# Mutating a nanobody against a cyprinid immunoglobulin-domain protein

The target is an immunoglobulin subtype domain-containing protein from Cyprinidae: MKNVVDEYEITVKTGKPLKMSVLFPNADKVEKNSSGAWREVWSRTDGVQSDRLNVTDGNLIIKAFTASDAGTYRVLDSKEKTLITVTVTGEKLRFVEMLFIKHLDS

The starting nanobody, numbered sequentially along its chain: QVQLQESGGGLVAAGGSLRLSCAASGNTFSINLMGWYRQAPGKERELVASISRGGSTNYADSVKGRFTISRDNAKNTVYLAMASLKPEDTAVYYCAAWVVRPDPRYSNPLTGFSYWGQGTQVTVSS

Here is the predicted structure of the unmutated complex.
């Protein structure tokens, strides 16, 4: 059982793609909340509302994830009912760990 | 994977009623949305009704007030109750399911899949 109530949590590393296949046939809009307020980022009528997003074949895509892309995304139908909620958190690259790999004690 | 089996189609007189059933089997806990499409001869397949896991329903304008979609999660079955049928409702009706699956081995994929039944014919005679 991955998720029981249409709520998902995913972690994305900085610089990696975010791809979410969440634009179901009855999806009408997507809203994002990263600081306490919901903002529309896509609608079926108006398309993408953000330079960060692409939509292809029912997928919401951010090519290179940044910390500002973190937050909660909700997909709504035309009755404003939530179909799916995805909480996206960023995973930091541990720079010190990468440096120590190069300096193994040999 | 998900398998879908439709039943309940047939011939009915105008003004009549039918109930379609779609039984889902396999990994049914992953299904986020189920619905019914129809395709009449010479026309594109169109969404008729859908129901989310949470029970939110949507209908095409042409069937509002006449068709009711419902879901029995214990039986993994979706129903389409069709009343006041008209000759223009004549079509092959397809059950469909949409699934999203997270993959924790990747930074960010939330992958989607769709599954379709074989279709059931509904014919409404004048």
């Amino acid at each position: 059982m991955k998720n029981v109530v249409d709520e998902y949590e995913i972690t994305v590393k900085t610089g990696k793609p975010l791809k979410m296949s969440v634009l179901f046939p009855n999806a009408d809009k997507v809203e994002k909340n990263s600081s306490g307020a919901w903002r529309e980022v896509w609608s079926r009528t108006d398309g993408v509302q953000s330079d960060r997003l692409n939509v292809t074949d029912g997928n919401l895509i951010i090519k290179a994830f940044t910390a500002s892309d973190a937050g909660t995304y909700r997909v709504l139908d035309s009755k404003e009912k939530t179909l799916i909620t995805v909480t996206v958190t960023g995973e930091k690259l541990r720079f010190v760990e990468m440096l120590f790999i190069k300096h193994l004690d040999s | 994977q998900v398998q879908l089996q439709e039943s309940g189609g047939g011939l009915v007189a105008a003004g009549g009623s039918l109930r379609l059933s779609c039984a889902a089997s396999g990994n049914t806990f992953s299904i986020n949305l189920m619905g019914w499409y129809r395709q009449a001869p010479g026309k594109e397949r169109e969404l008729v009704a859908s129901i989310s896991r949470g029970g939110s329903t949507n209908y095409a304008d042409s069937v509002k007030g006449r068709f009711t979609i419902s879901r029995d999660n214990a039986k993994n079955t979706v129903y389409l109750a069709m009343a006041s049928l008209k000759p223009e409702d004549t079509a092959v009706y397809y059950c469909a399911a949409w699934v999203v699956r997270p993959d924790p081995r990747y930074s960010n994929p939330l992958t989607g899949f769709s599954y379709w039944g074989q279709g059931t014919q509904v014919t409404v005679s004048s």

All structures and binding outcomes here are computed predictions, not measurements.

Round 1. Think of F29→Y, N32→E and N108→Y as a large downgrade to predicted binding. The variant could not be placed reliably on the target. In CDR1, N32 had hydrogen-bonded to the target's D6 and Y8, while F29 and N108 made little contact. Glutamate might repel D6, though the three mutations can't be separated.

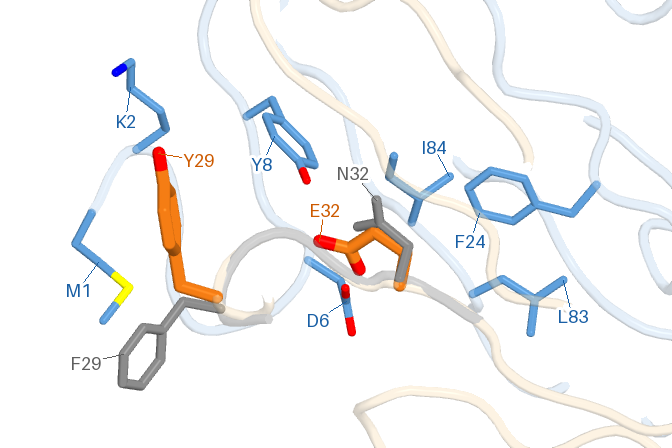
N32→E and F29→Y, overlaid on the earlier pose near target D6, Y8 and F24, with old side chains gray, new ones orange and target residues blue. The close-ups each come from a single predicted structure, whose polar contacts are dashed; the discussion ignores those that don't recur across predictions.

Round 2. For L33→I, S56→N and L110→V, the computed verdict was a heavy loss, with no dependable binding geometry. All three sites had touched the target. L110, in CDR3, had nestled against its Y8, M20 and V86, and a shorter valine may not fill that space.

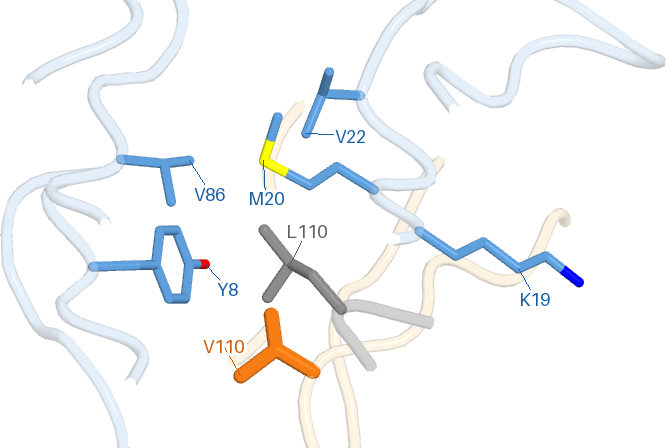
L110→V, overlaid on the earlier pose among target Y8, M20 and V86.

Round 3. F29→D, in CDR1, was predicted to disfavor binding and left the docking uncertain. F29 had no consistent contact with the target, so contacts don't explain this.

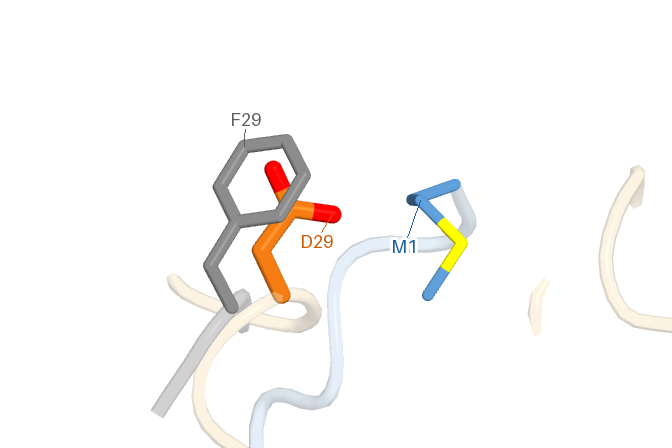
F29→D near target M1.

Round 4. Following F29→S, predicted binding was reduced, again without a trustworthy pose. Since a neutral replacement also suffered, aspartate's charge probably wasn't the whole problem. The phenylalanine may have supported CDR1's shape in this design.

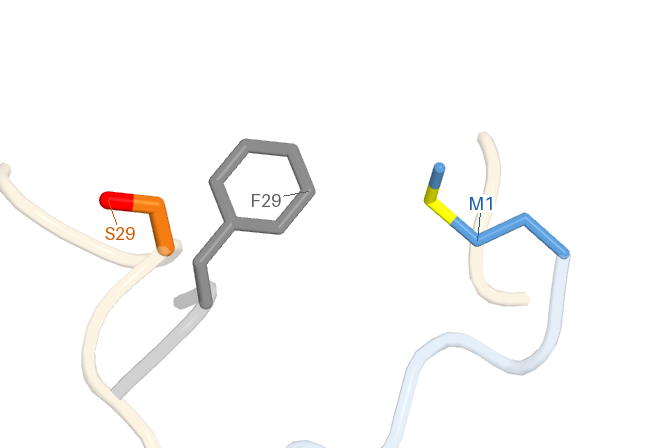
F29→S near target M1.

Round 5. With L33→F, S52→D and N58→V built in, the nanobody was expected to be a much looser partner, and its placement was unresolved. L33 and N58 had both rested against the target's N26, while S52 grazed its L83. A bulkier ring, a charge beside leucine or the loss of an amide could each be responsible.

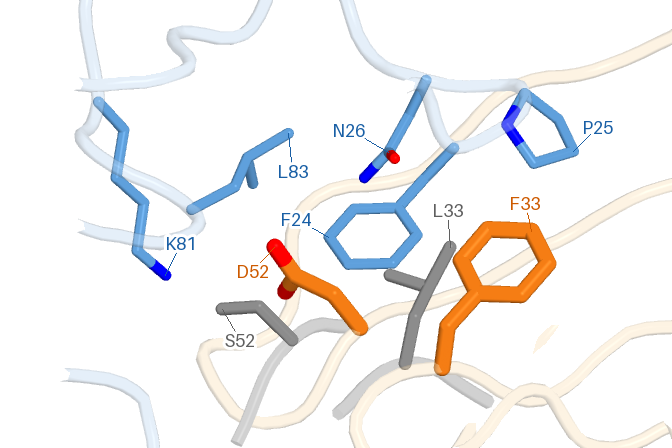
L33→F and S52→D near target F24, N26 and L83.

Round 6. The set T57→W, N58→Q and W98→M fell far below the baseline in predicted binding, yielding no reliable complex. W98, in CDR3, had lain against the target's F24 and P25, a surface that flexible methionine may cover poorly. T57's backbone bond to target K79 and N58's contact with target N26 were also at stake.

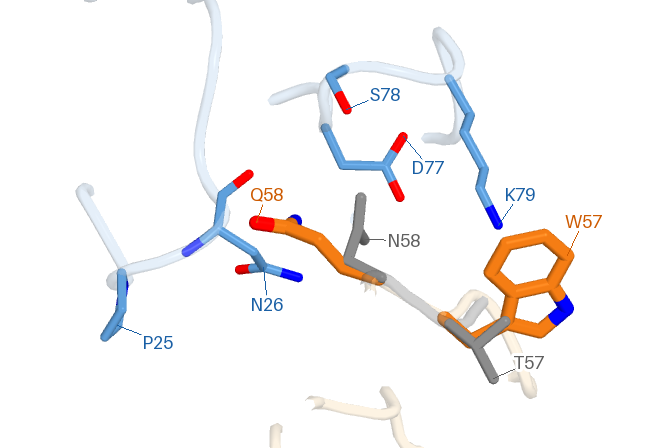
N58→Q and T57→W, overlaid on the earlier pose near target P25, N26 and K79.

Round 7. Think of F29→S, L33→A and R105→S as a large upgrade to predicted binding. This became the baseline. L33 had touched the target's N26, whereas A33 met its F24. Elsewhere, the binder's L47 reached target P25, its S50 added a backbone hydrogen bond to N26, and its R53 met V5. Alanine may have let the surfaces settle closer, since positions 29 and 105 had no steady contact before or after. F29→S had hurt alone, but neither companion mutation was isolated.

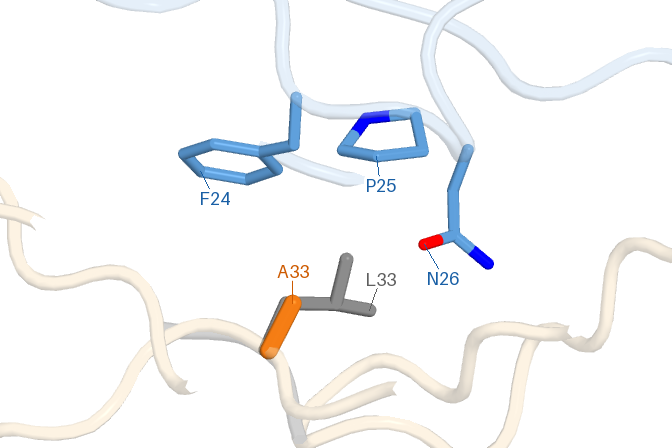
L33→A beside target F24, P25 and N26.

Round 8. For S50→G, the computed verdict was a heavy loss, with no clear docking. This CDR2 serine had hydrogen-bonded to the target's N26 through both side chain and backbone. Glycine removes the hydroxyl and loosens the backbone, and either could undermine that attachment.

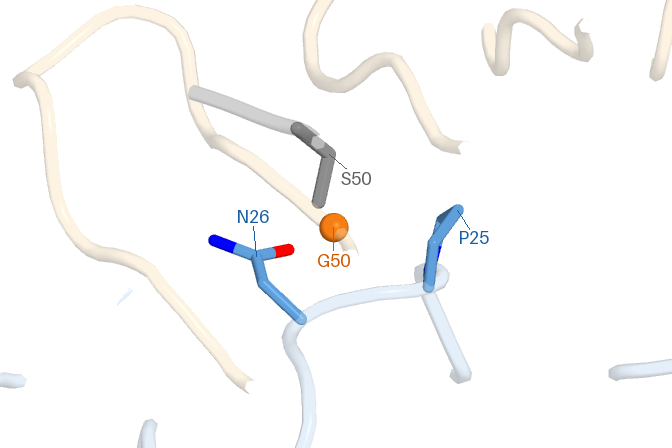
S50→G beside target P25 and N26.

Round 9. Y106→E, in CDR3, was predicted to disfavor binding. The tyrosine had leaned on the target's T11, and glutamate instead formed a salt bridge with its K13. An exposed ion pair competes with water and may not have repaid the lost packing.

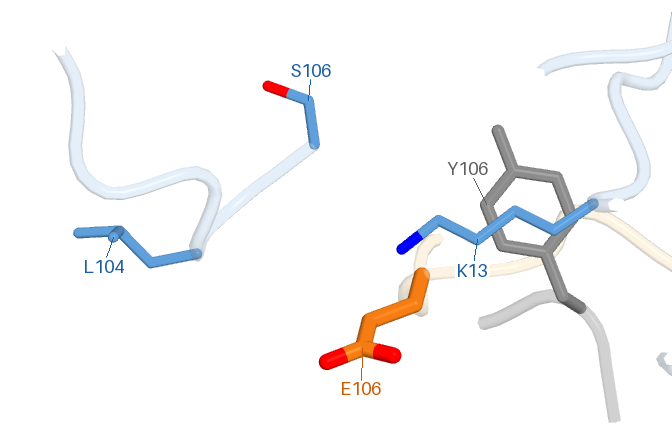
Y106→E near target K13, with the old binder overlaid on the new pose.

Round 10. Following S56→I, L110→S and T111→S, predicted binding was sharply reduced and the pose became unreliable. T111 had only brushed the target, but S56 had hydrogen-bonded to its D77, which isoleucine's side chain cannot do. Serine at 110 also gave up the bulk that had met target Y8, M20, V22 and V86. Either loss could matter.

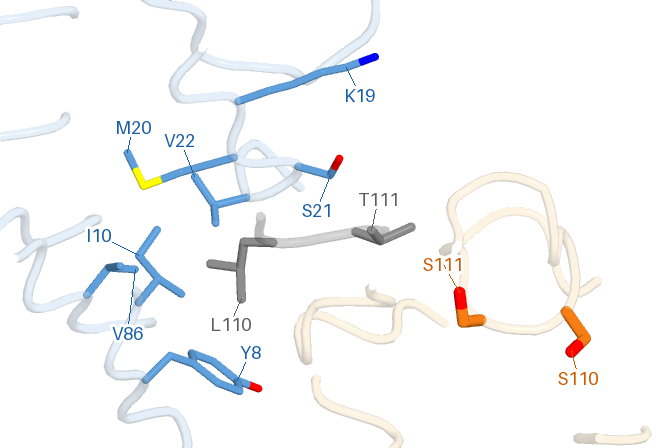
L110→S and T111→S, overlaid on the earlier pose near target Y8, M20, S21 and V86.

Round 11. With R53→L in CDR2, the nanobody was expected to be a looser partner. Arginine had lain against the target's V5 and D6 and formed a salt bridge with D6. Leucine merely grazed D6, suggesting that this acidic spot prefers a long, positive side chain.

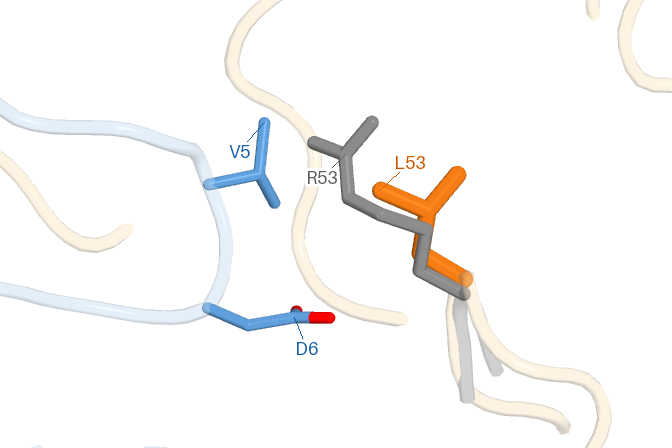
R53→L beside target V5 and D6.

Round 12. The set G54→I, T57→I and W98→Y fell far below the baseline in predicted binding. I54 contacted the target's K81 and L83 but lost glycine's backbone bond to K81, while position 57 stayed marginal. Y98 kept target F24 and bonded to the backbone of S21, but let go of P25. The binder's N58 and G112 lost contacts too, so the new interactions apparently didn't replace the old.

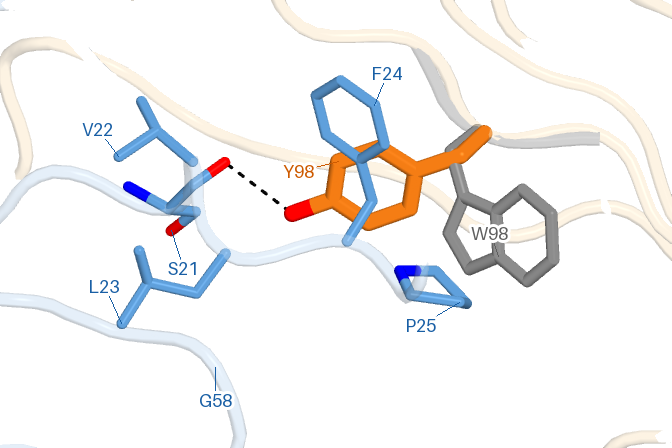
W98→Y near target S21, F24 and P25.

Round 13. Think of R53→N, P109→V and G112→D as a downgrade to predicted binding. N53 offered the target's D6 a hydrogen bond in place of a salt bridge. V109 kept target K19 but lost I10, and D112 touched S21 without glycine's backbone bond. The pose shifted, giving the binder's V100 and N108 new contacts but costing S50 its backbone bond to target N26. Losing arginine is one plausible cause, as in round 11.

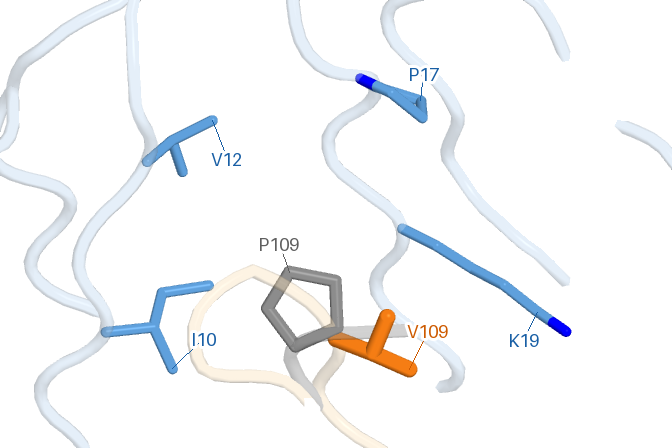
P109→V near target I10, V12 and K19.

Round 14. For P109→Q, the computed verdict was a gain, and it became the baseline. Like valine, glutamine kept the target's K19 and lost I10. Nearby, the binder's S107 bonded to the backbone of target T11, its N108 met V12, and its V100 met V22, although N58 and G112 lost contacts. Removing proline's constraint may have let CDR3 settle along the target's strands. Valine could have done likewise, masked by its companion mutations.

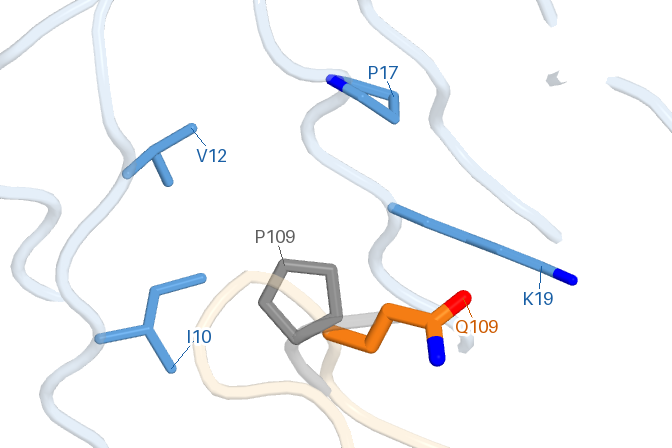
P109→Q near target I10, V12 and K19.

Round 15. Y106→E, tried on this baseline, had a neutral predicted influence on binding and was not kept. The binder's N58 regained target N26, while its V100 lost V22. Neither tyrosine nor glutamate now touched the target steadily, so unlike in round 9 there was apparently no packing at 106 to forfeit.

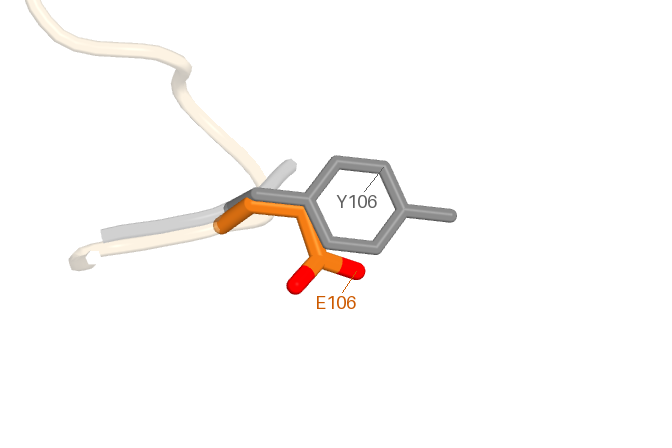
Y106→E, with no target residue close enough to draw.

Round 16. Following N32→W, predicted binding was sharply reduced. Tryptophan lay against the target's F24, L83 and I84 but gave up asparagine's hydrogen bonds to D6 and Y8. The binder's S50 also lost its backbone bond to target N26, and its V100 lost V22. A small polar group seems to suit this site better than extra hydrophobic surface.

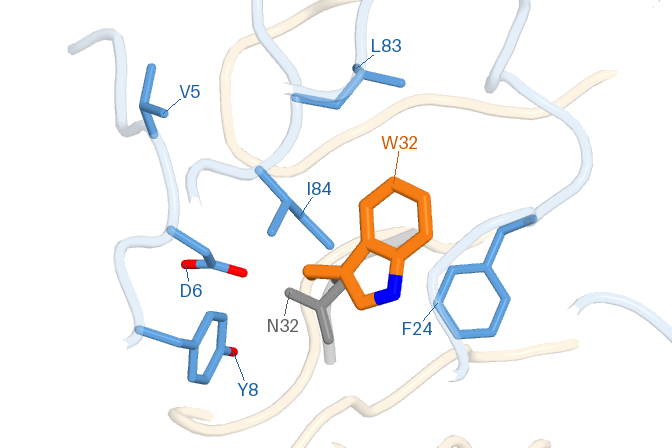
N32→W among target D6, Y8, F24, L83 and I84.

Round 17. With P102→V in CDR3, the nanobody was expected to be a looser partner. Proline had touched the target's N3 and Y8, and valine traded N3 for I10. The binder's V100 lost target V22, while G112 recovered its bond to S21. Unlike the proline at 109, this one may hold the loop in a useful shape.

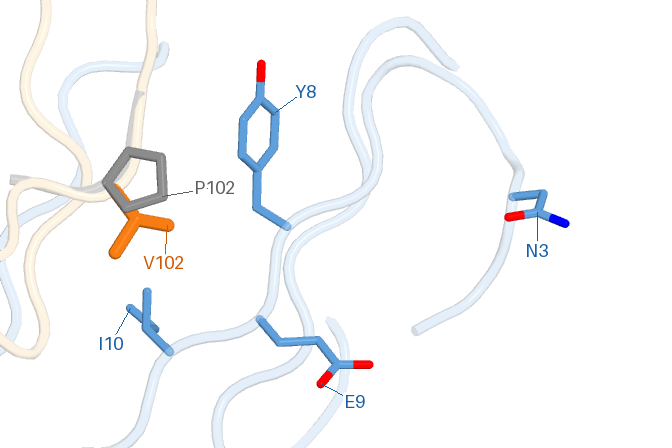
P102→V near target N3, Y8 and I10.

The best design came from round 14 and carried F29→S, L33→A, R105→S and P109→Q. Its predicted binding was far better than the starting nanobody's, with a confidently modelled interface: QVQLQESGGGLVAAGGSLRLSCAASGNTSSINAMGWYRQAPGKERELVASISRGGSTNYADSVKGRFTISRDNAKNTVYLAMASLKPEDTAVYYCAAWVVRPDPSYSNQLTGFSYWGQGTQVTVSS

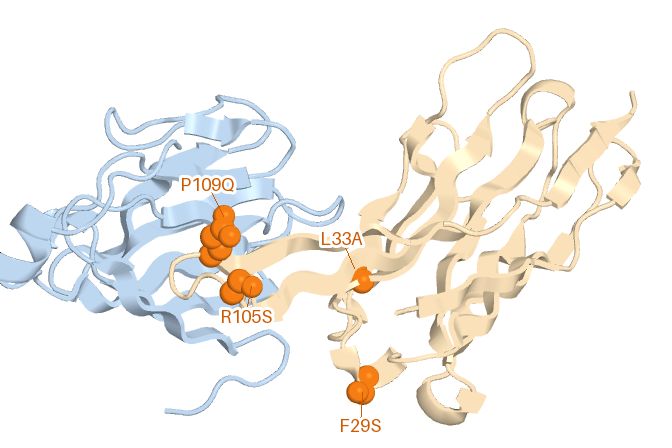
The final complex, with the target pale blue, the binder pale orange and side chains changed from the start as orange spheres.

The predictions favor a binder that covers this target's hydrophobic patches with CDR3. The binder's L110 sits against target Y8, I10, M20 and V86, while its backbone pairs with K19 and S21. Its W98 covers target F24 and P25, and its V100 meets Y8, V22 and I84. Positions 98 and 110 were changed only in combinations, all of which fared poorly. Proline is favored at 102, and glutamine over proline at 109.

Around those patches, the predictions favor specific polar partners: binder N32 for target D6 and Y8, R53 for D6, S50 for N26, and S56 for N26 and D77. Small residues at 33 and 54 appear to fit, though neither was tested alone. The models argue against bulk at 32, removing the hydroxyl at 50 or the charge at 53, and trading established contacts for an outlying salt bridge.